The target is a DUF424 family protein from Archaea.

Target sequence: MKFYFKIHKTQYGNLIAICDKNLMGVELTGKDINFKVNSRFYGEEEIDESVINKLDNCNDGNILGNNIVDLFLKLGIVEKKSITKIGEQKHAQFSILK

Starting minibinder sequence: PSPGEREGAKLLEKLMKAVEEGAPVPELVSIADEIEEVIVKGRGKIKDELLKALTRRLLMHIALYREDPDMFATRELLIMANDALQYIKSQ

A model of the two together, with the target as the first chain:
Amino acid sequence: MKFYFKIHKTQYGNLIAICDKNLMGVELTGKDINFKVNSRFYGEEEIDESVINKLDNCNDGNILGNNIVDLFLKLGIVEKKSITKIGEQKHAQFSILK
Amino acid sequence: PSPGEREGAKLLEKLMKAVEEGAPVPELVSIADEIEEVIVKGRGKIKDELLKALTRRLLMHIALYREDPDMFATRELLIMANDALQYIKSQ
Repeated sequence: MKFYFKIHKTQYGNLIAICDKNLMGVELTGKDINFKVNSRFYGEEEIDESVINKLDNCNDGNILGNNIVDLFLKLGIVEKKSITKIGEQKHAQFSILK
Repeated sequence: PSPGEREGAKLLEKLMKAVEEGAPVPELVSIADEIEEVIVKGRGKIKDELLKALTRRLLMHIALYREDPDMFATRELLIMANDALQYIKSQ
């Protein structure tokens, strides 16, 4: 599986944004929002499942897509209650505790 | 909830209402700035690890919203505001 990612450095810490590769530039149509996935937030750099190794230097994450959300749910990185939908695609935000 | 948590909760409700009512970006930024000020003032006293994580994540999205305020960034702020608000109310 392939993803795009970007590490956002802020004064409050590092946030990693990850999306399924096939979603880049796609317009997701939800009940209350139309959202075109963009590289300013989710990045232009491609990666595979090794993206989990990028978490070591991050405090928080924002993930979009059924593949990355299902992967991080299976690995225990995100919780079911944090999962929302944009159109047919799962979205989640999570924190890296400790 | 502590006095700081009650102040923060009121500002979170204000932000969520302003988004619901379609307030313009400058108004949303102004409310987000107030939220940031309250959190930064009080964050050294937060002992609850989940509340620490929620407030840190909210602060990060406030910073990102200032740089690129669009409909998606607004949605992300709403999710974070609601998560923090519901956690505070559950205490």

All structures and binding outcomes here are computed predictions, not measurements.

For the D68S/F72S variant, predicted binding strength shrinks. The binder's D68 loses its salt bridge to target R40, leaving serine with a hydrogen bond and some packing. Binder position 72 leaves target F41 for F35 and the K36 backbone. Either loss could matter, and the starting design is kept.

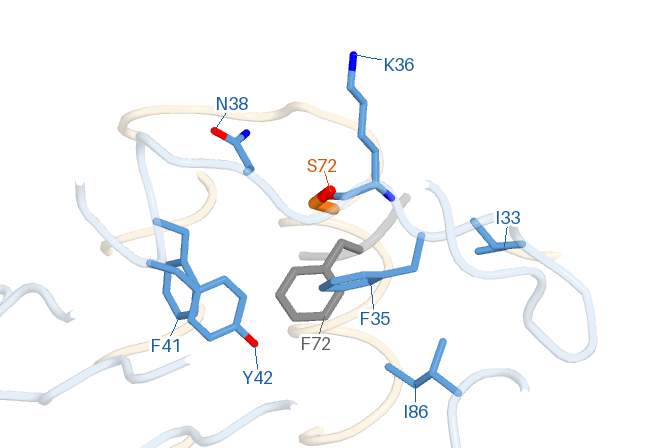
F72S near target F35, K36 and F41, with the old side chain gray, the new one orange and target residues blue. The close-ups each come from a single predicted structure, whose polar contacts are dashed; a bond that most other predictions lack is treated as absent in the text.

Against the starting design, M60S/D70E is predicted to win on binding. The binder's M60 lies against target Y12, L15, D60 and their neighbors, whereas serine makes a hydrogen bond to target T10. Binder position 70 only grazes the target either way. A small polar residue may suit the partly polar site at 60, though neither mutation is tested alone. Both are carried forward.

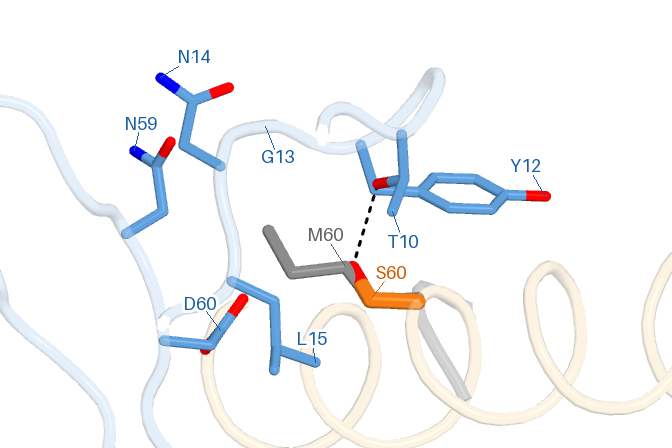
M60S among target T10, Y12, L15 and D60.

The L64S/E70L variant is expected to bind far less tightly than the best design so far. The binder's L64 rests on target H8, T10 and F41, but neither new residue holds a steady contact, and the binder docks differently. Since binder E70 is peripheral, losing the leucine's hydrophobic bulk is the likelier cause.

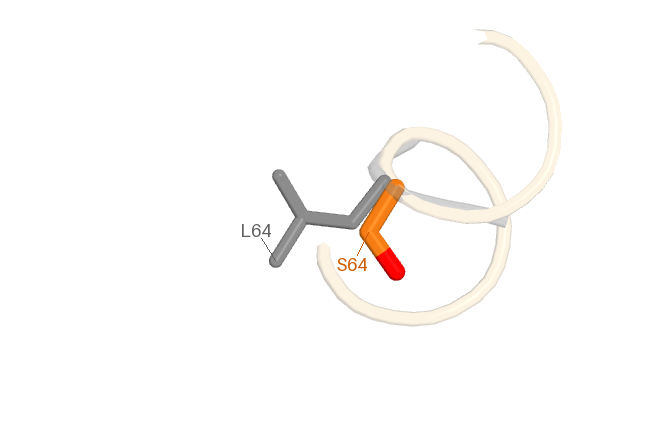
L64S, with the old binder laid onto the new pose and no target residue near enough to draw.

R57L/S60E probably leaves the modelled binder holding the target about as tightly. Binder L57 keeps the arginine's packing against target D60, Q93 and F94 but drops its hydrogen bond to S95. Binder E60 touches more surface than serine while bringing a negative charge near target D60. Gains and costs may cancel, and a tie is not carried forward.

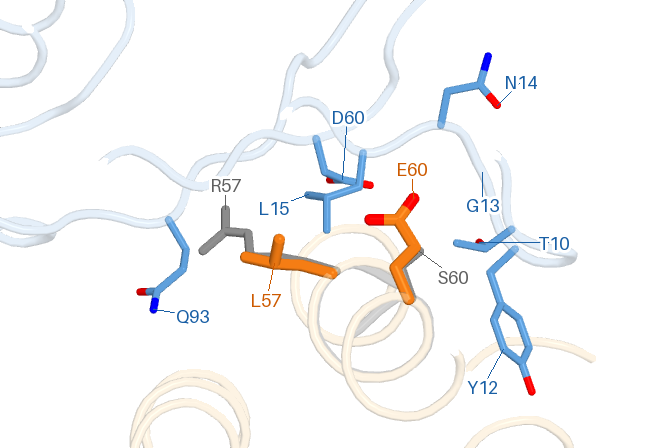
R57L and S60E beside target T10, Y12, D60 and Q93.

With L59E/E76I, computed binding strength falls sharply. The binder's E76 makes hydrogen bonds to target N62, H91 and Q93, a network that isoleucine cannot supply, although it still touches H91. Binder position 59 stays against target Y12 but now carries a charge. The lost network is a plausible main cause.

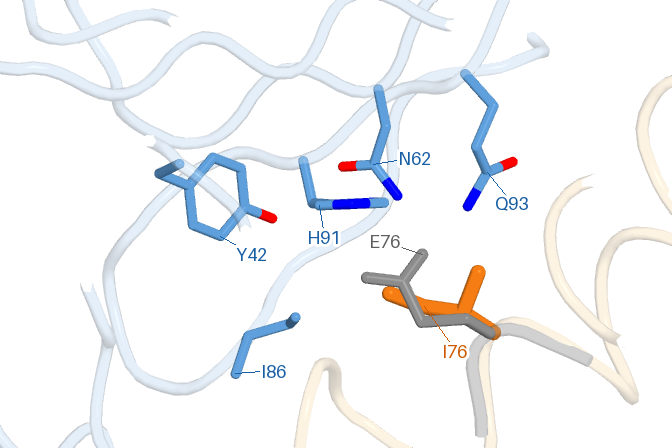
E76I facing target N62, H91 and Q93.

Against the best design so far, E70Y/M71Q likely ties on predicted binding. Binder Q71, like methionine, lies against target F41 and bonds through its backbone to N38, and binder Y70 also makes a backbone hydrogen bond to that asparagine. Such bonds need no particular side chain, which may explain the tolerance in this loop.

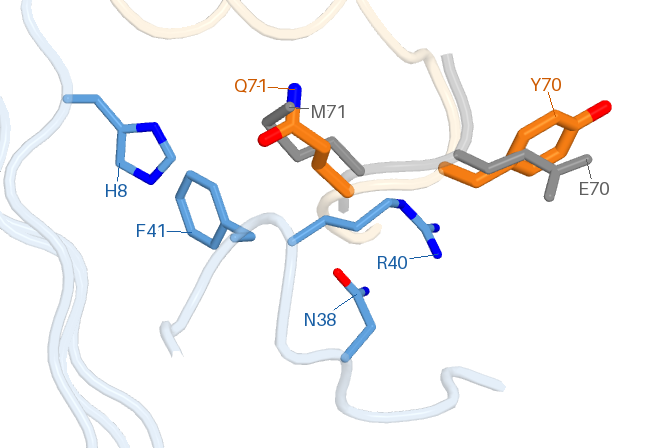
E70Y and M71Q near target N38, R40 and F41.

The A53G/R75P variant is predicted to bind much less tightly than the best design so far. Binder P75 still touches target I33 but loses the arginine's hydrogen bond to the K85 backbone, while binder position 53 makes little contact either way. Both mutations lie in helices, which glycine and proline tend to destabilize, so the cost may be structural.

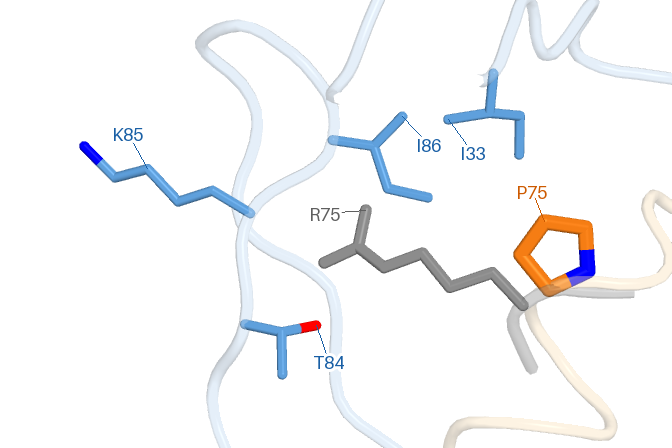
R75P beside target I33, T84, K85 and I86.

F72V/R75F is expected to leave the binder holding the target more tightly. Binder F75, in helix 4, gives up the bond to target K85 and spreads across I33, F35 and I86, a hydrophobic patch well suited to an aromatic ring. Binder V72 keeps the contact with target F41. The new packing suggests an explanation, though the mutations are not separated. Both are carried forward.

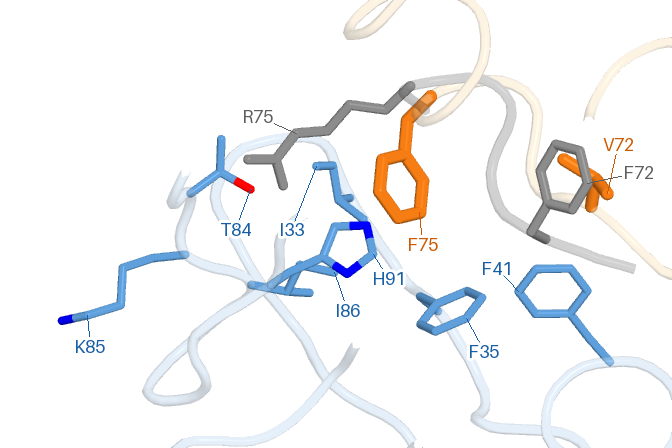
F72V and R75F with target I33, F35, F41 and I86.

For H61Y/F75L, modelled binding strength drops steeply. Binder L75 reaches only I33 of the target's hydrophobic patch. Binder Y61 retains the histidine's contacts with target L15 and N62, but nearby binder L64 loses target F41. Poorer coverage of the patch and crowding by the larger tyrosine could both contribute.

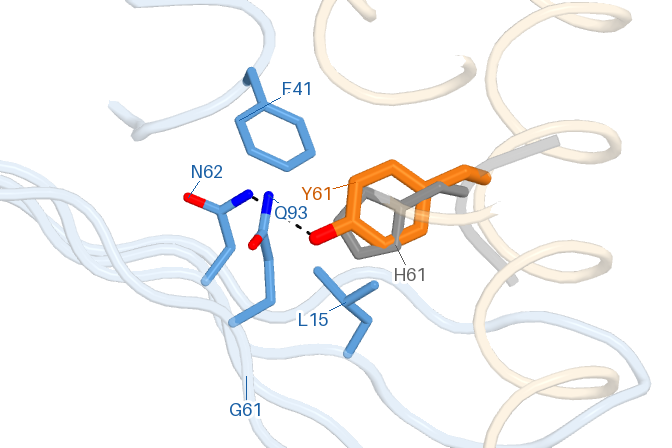
H61Y near target L15, F41 and N62.

Compared with the best design so far, I79M/M80I is a predicted tie. Binder M79 reaches target H91 and Q93, where isoleucine only brushes the surface, and binder I80 stays against target Q93. Extra contact from this part of helix 4 brings no evident benefit.

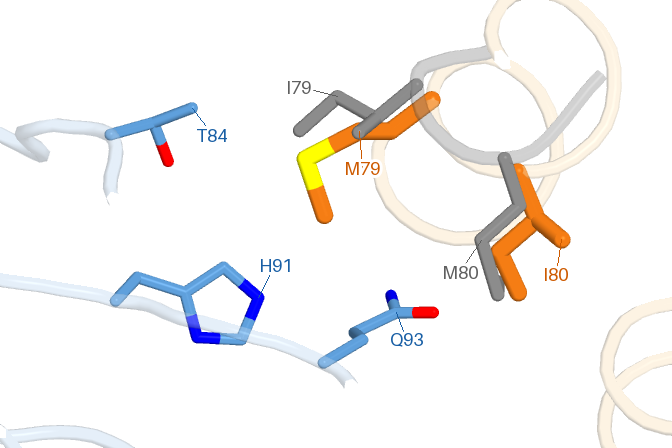
I79M and M80I beside target T84, H91 and Q93.

The L64M/I79N variant is computed to bind less tightly than the best design so far. Binder M64 keeps target H8 and F41 and exchanges T10 for L15, while binder N79 has no lasting contact. Branched leucine may fit better than flexible methionine, or asparagine may weaken helix 4; the contacts do not settle it.

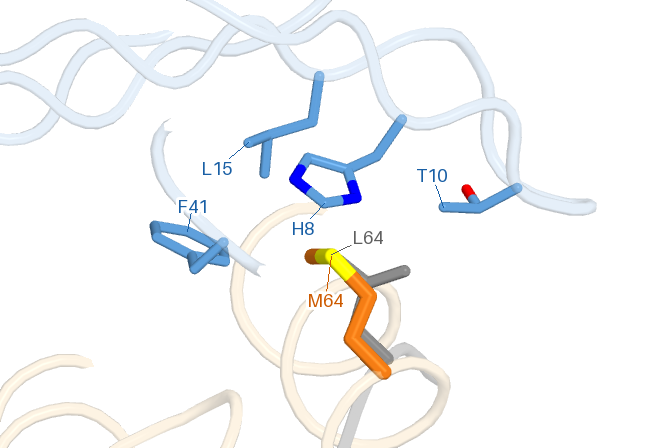
L64M among target H8, T10, L15 and F41.

D68I/M71V probably leaves predicted binding about as tight as before. Binder position 68 loses its salt bridge to target R40, while binder V71 lies against both R40 and F41 of the target. The salt bridge therefore looks dispensable here, although new contacts, including a hydrogen bond from binder R66 to target Q11, may compensate.

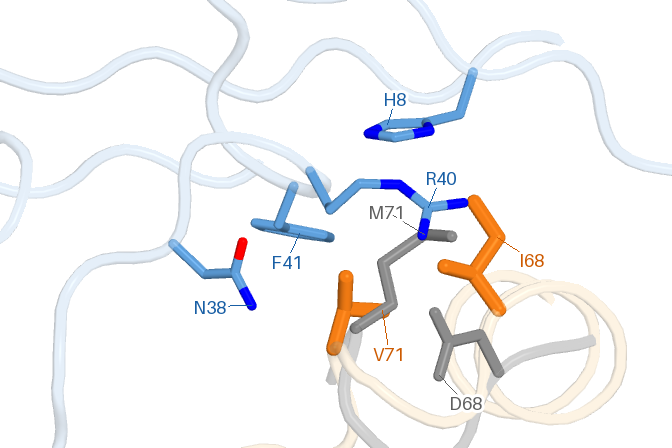
D68I and M71V near target N38, R40 and F41.

For the E36R/R57Y variant, predicted binding strength shrinks greatly. In the best design so far, binder E36 makes a hydrogen bond to target Y12, and binder R57 makes one to target S95. The variant cannot be placed reliably on the target, so its contacts are unknown. Either the charge reversal or the bulky ring could be responsible.

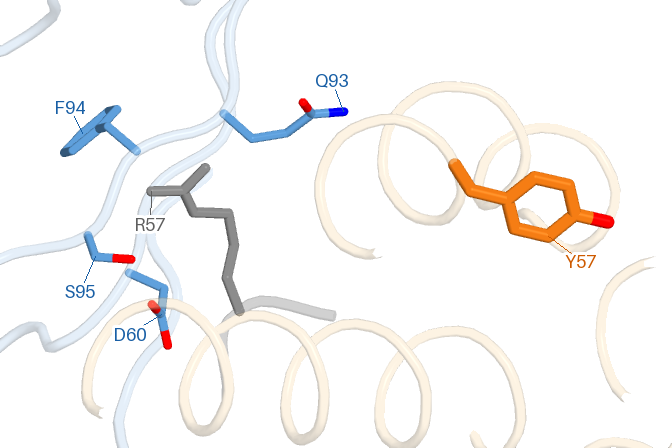
R57Y, laid onto the earlier design's pose, with target D60, Q93, F94 and S95.

Against the best design so far, S60E/V72M is expected to tie on binding. The binder's S60, which in this design makes a hydrogen bond to target D60, becomes a glutamate that also touches target T10, Y12, G13 and L15. Repulsion between the two acids may again offset the wider packing. Binder M72 keeps the contact with target F41.

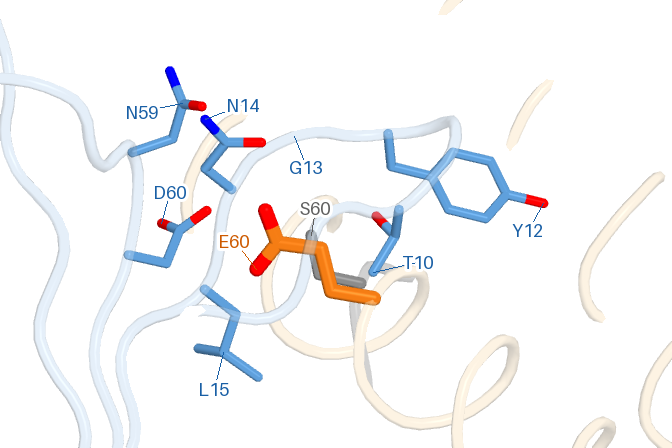
S60E among target T10, Y12, L15 and D60.

The R57H/F75M variant is modelled as binding far less tightly than the best design so far. Binder H57 makes a hydrogen bond to target Q93 but no longer reaches F94 or S95. Binder M75 keeps target I33 and loses F35 and I86, suggesting that hydrophobicity without the ring's breadth is not enough, though the histidine may share the blame.

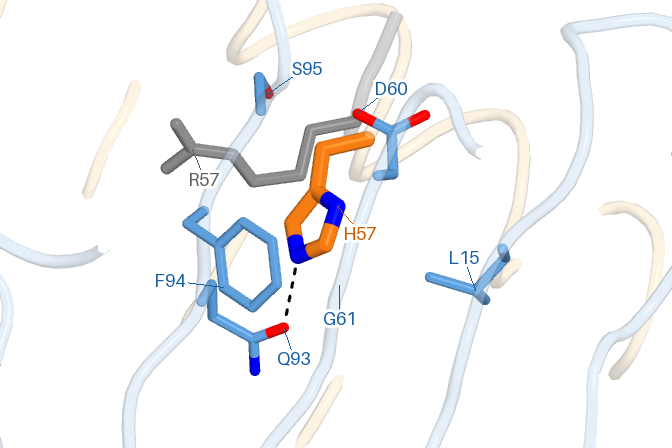
R57H beside target D60, G61, Q93, F94 and S95.

H61Y/M71R is predicted to leave the binder holding the target less tightly. Binder Y61 again keeps target L15 and N62, and binder R71 adds contact with target H8 and R40, but hydrogen bonds to target S95 and D60 disappear. Tyrosine may nudge helix 3 out of position, or the new arginine may sit poorly beside the target's positive R40.

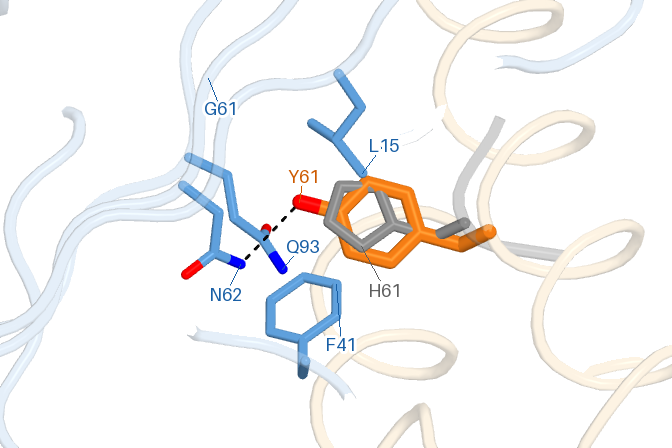
H61Y with target L15, G61, N62 and Q93.

With A53R/F75D, expected binding strength falls a long way. Binder D75 makes a hydrogen bond to the backbone of target N34 but abandons F35 and I86, placing a charge beside a hydrophobic surface at a likely cost. Binder R53 touches target L97 and loses the alanine's backbone bond to target S95.

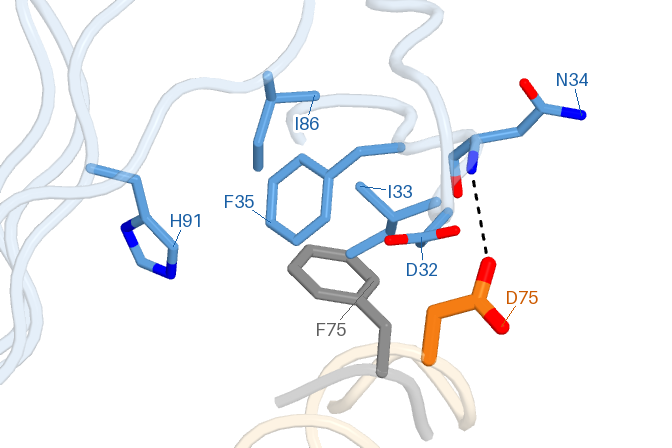
F75D near target I33, N34, F35 and I86.

Set against the best design so far, A53Y/R57V comes out about even in computed binding. Binder Y53 lies on target S95 and L97, and binder V57 on target D60, Q93, F94 and S95. Both hydrogen bonds to that serine are gone, so packing appears able to stand in for them.

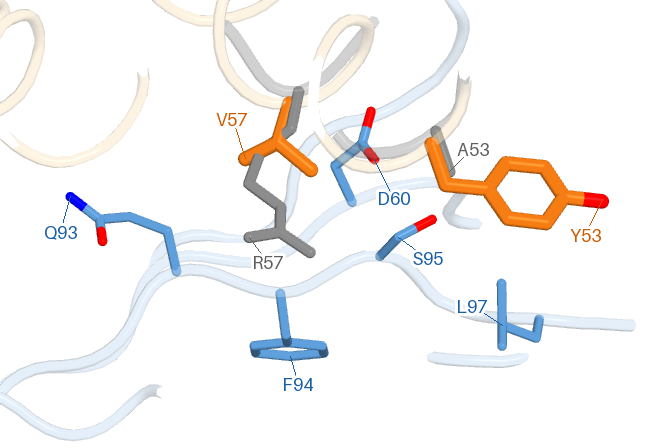
A53Y and R57V along target Q93, F94, S95 and L97.

The L59W/F75L variant is predicted to bind much more weakly than the best design so far. Binder W59 still meets target Y12, while binder L75 touches target I33 and I86 but misses F35. The tryptophan's bulk may contribute, yet every replacement of binder F75 loses its contact with target F35 and accompanies a large predicted loss.

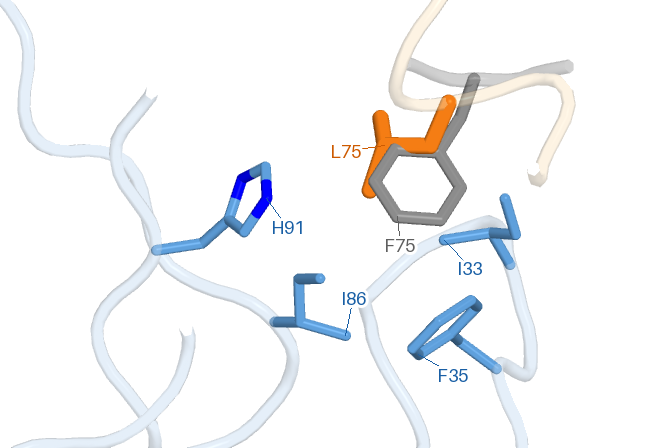
F75L beside target I33, F35, I86 and H91.

The best design overall carries M60S/D70E/F72V/R75F. It is predicted to bind far better than the start, with a confidently modelled interface.

Final sequence: PSPGEREGAKLLEKLMKAVEEGAPVPELVSIADEIEEVIVKGRGKIKDELLKALTRRLLSHIALYREDPEMVATFELLIMANDALQYIKSQ

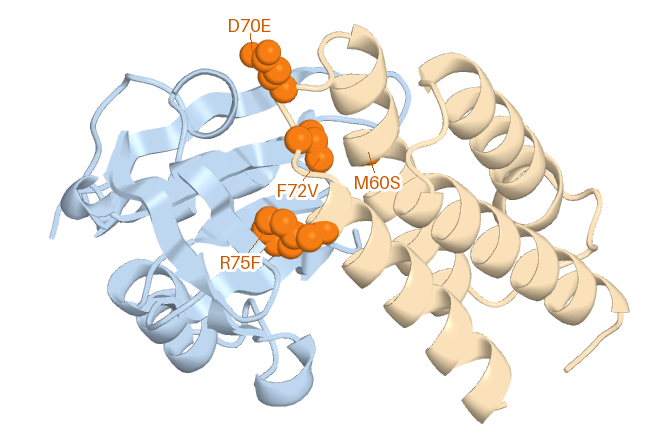
The whole final complex, with the target pale blue, the binder pale orange and side chains that differ from the start as orange spheres.

The predictions favor an interface carried by binder helices 3 and 4, although paired mutations make each assignment an inference. They favor phenylalanine at binder position 75 to cover target I33, F35 and I86, glutamate at 76 to bond with target N62, H91 and Q93, and leucine at 64 against target H8, T10 and F41. Histidine is preferred to tyrosine at binder position 61, and serine or glutamate serves at 60. The best design also keeps binder E36 and L59 against target Y12.

Binder position 57 accepts arginine, leucine or valine, and the loop from 68 to 72 is fairly tolerant, with hydrophobic residues favored at 72 near target F41. The predictions argue against rings at binder position 57, shorter side chains at 75, a nonpolar residue at 76, serine at 64, and glycine or proline within the binding helices.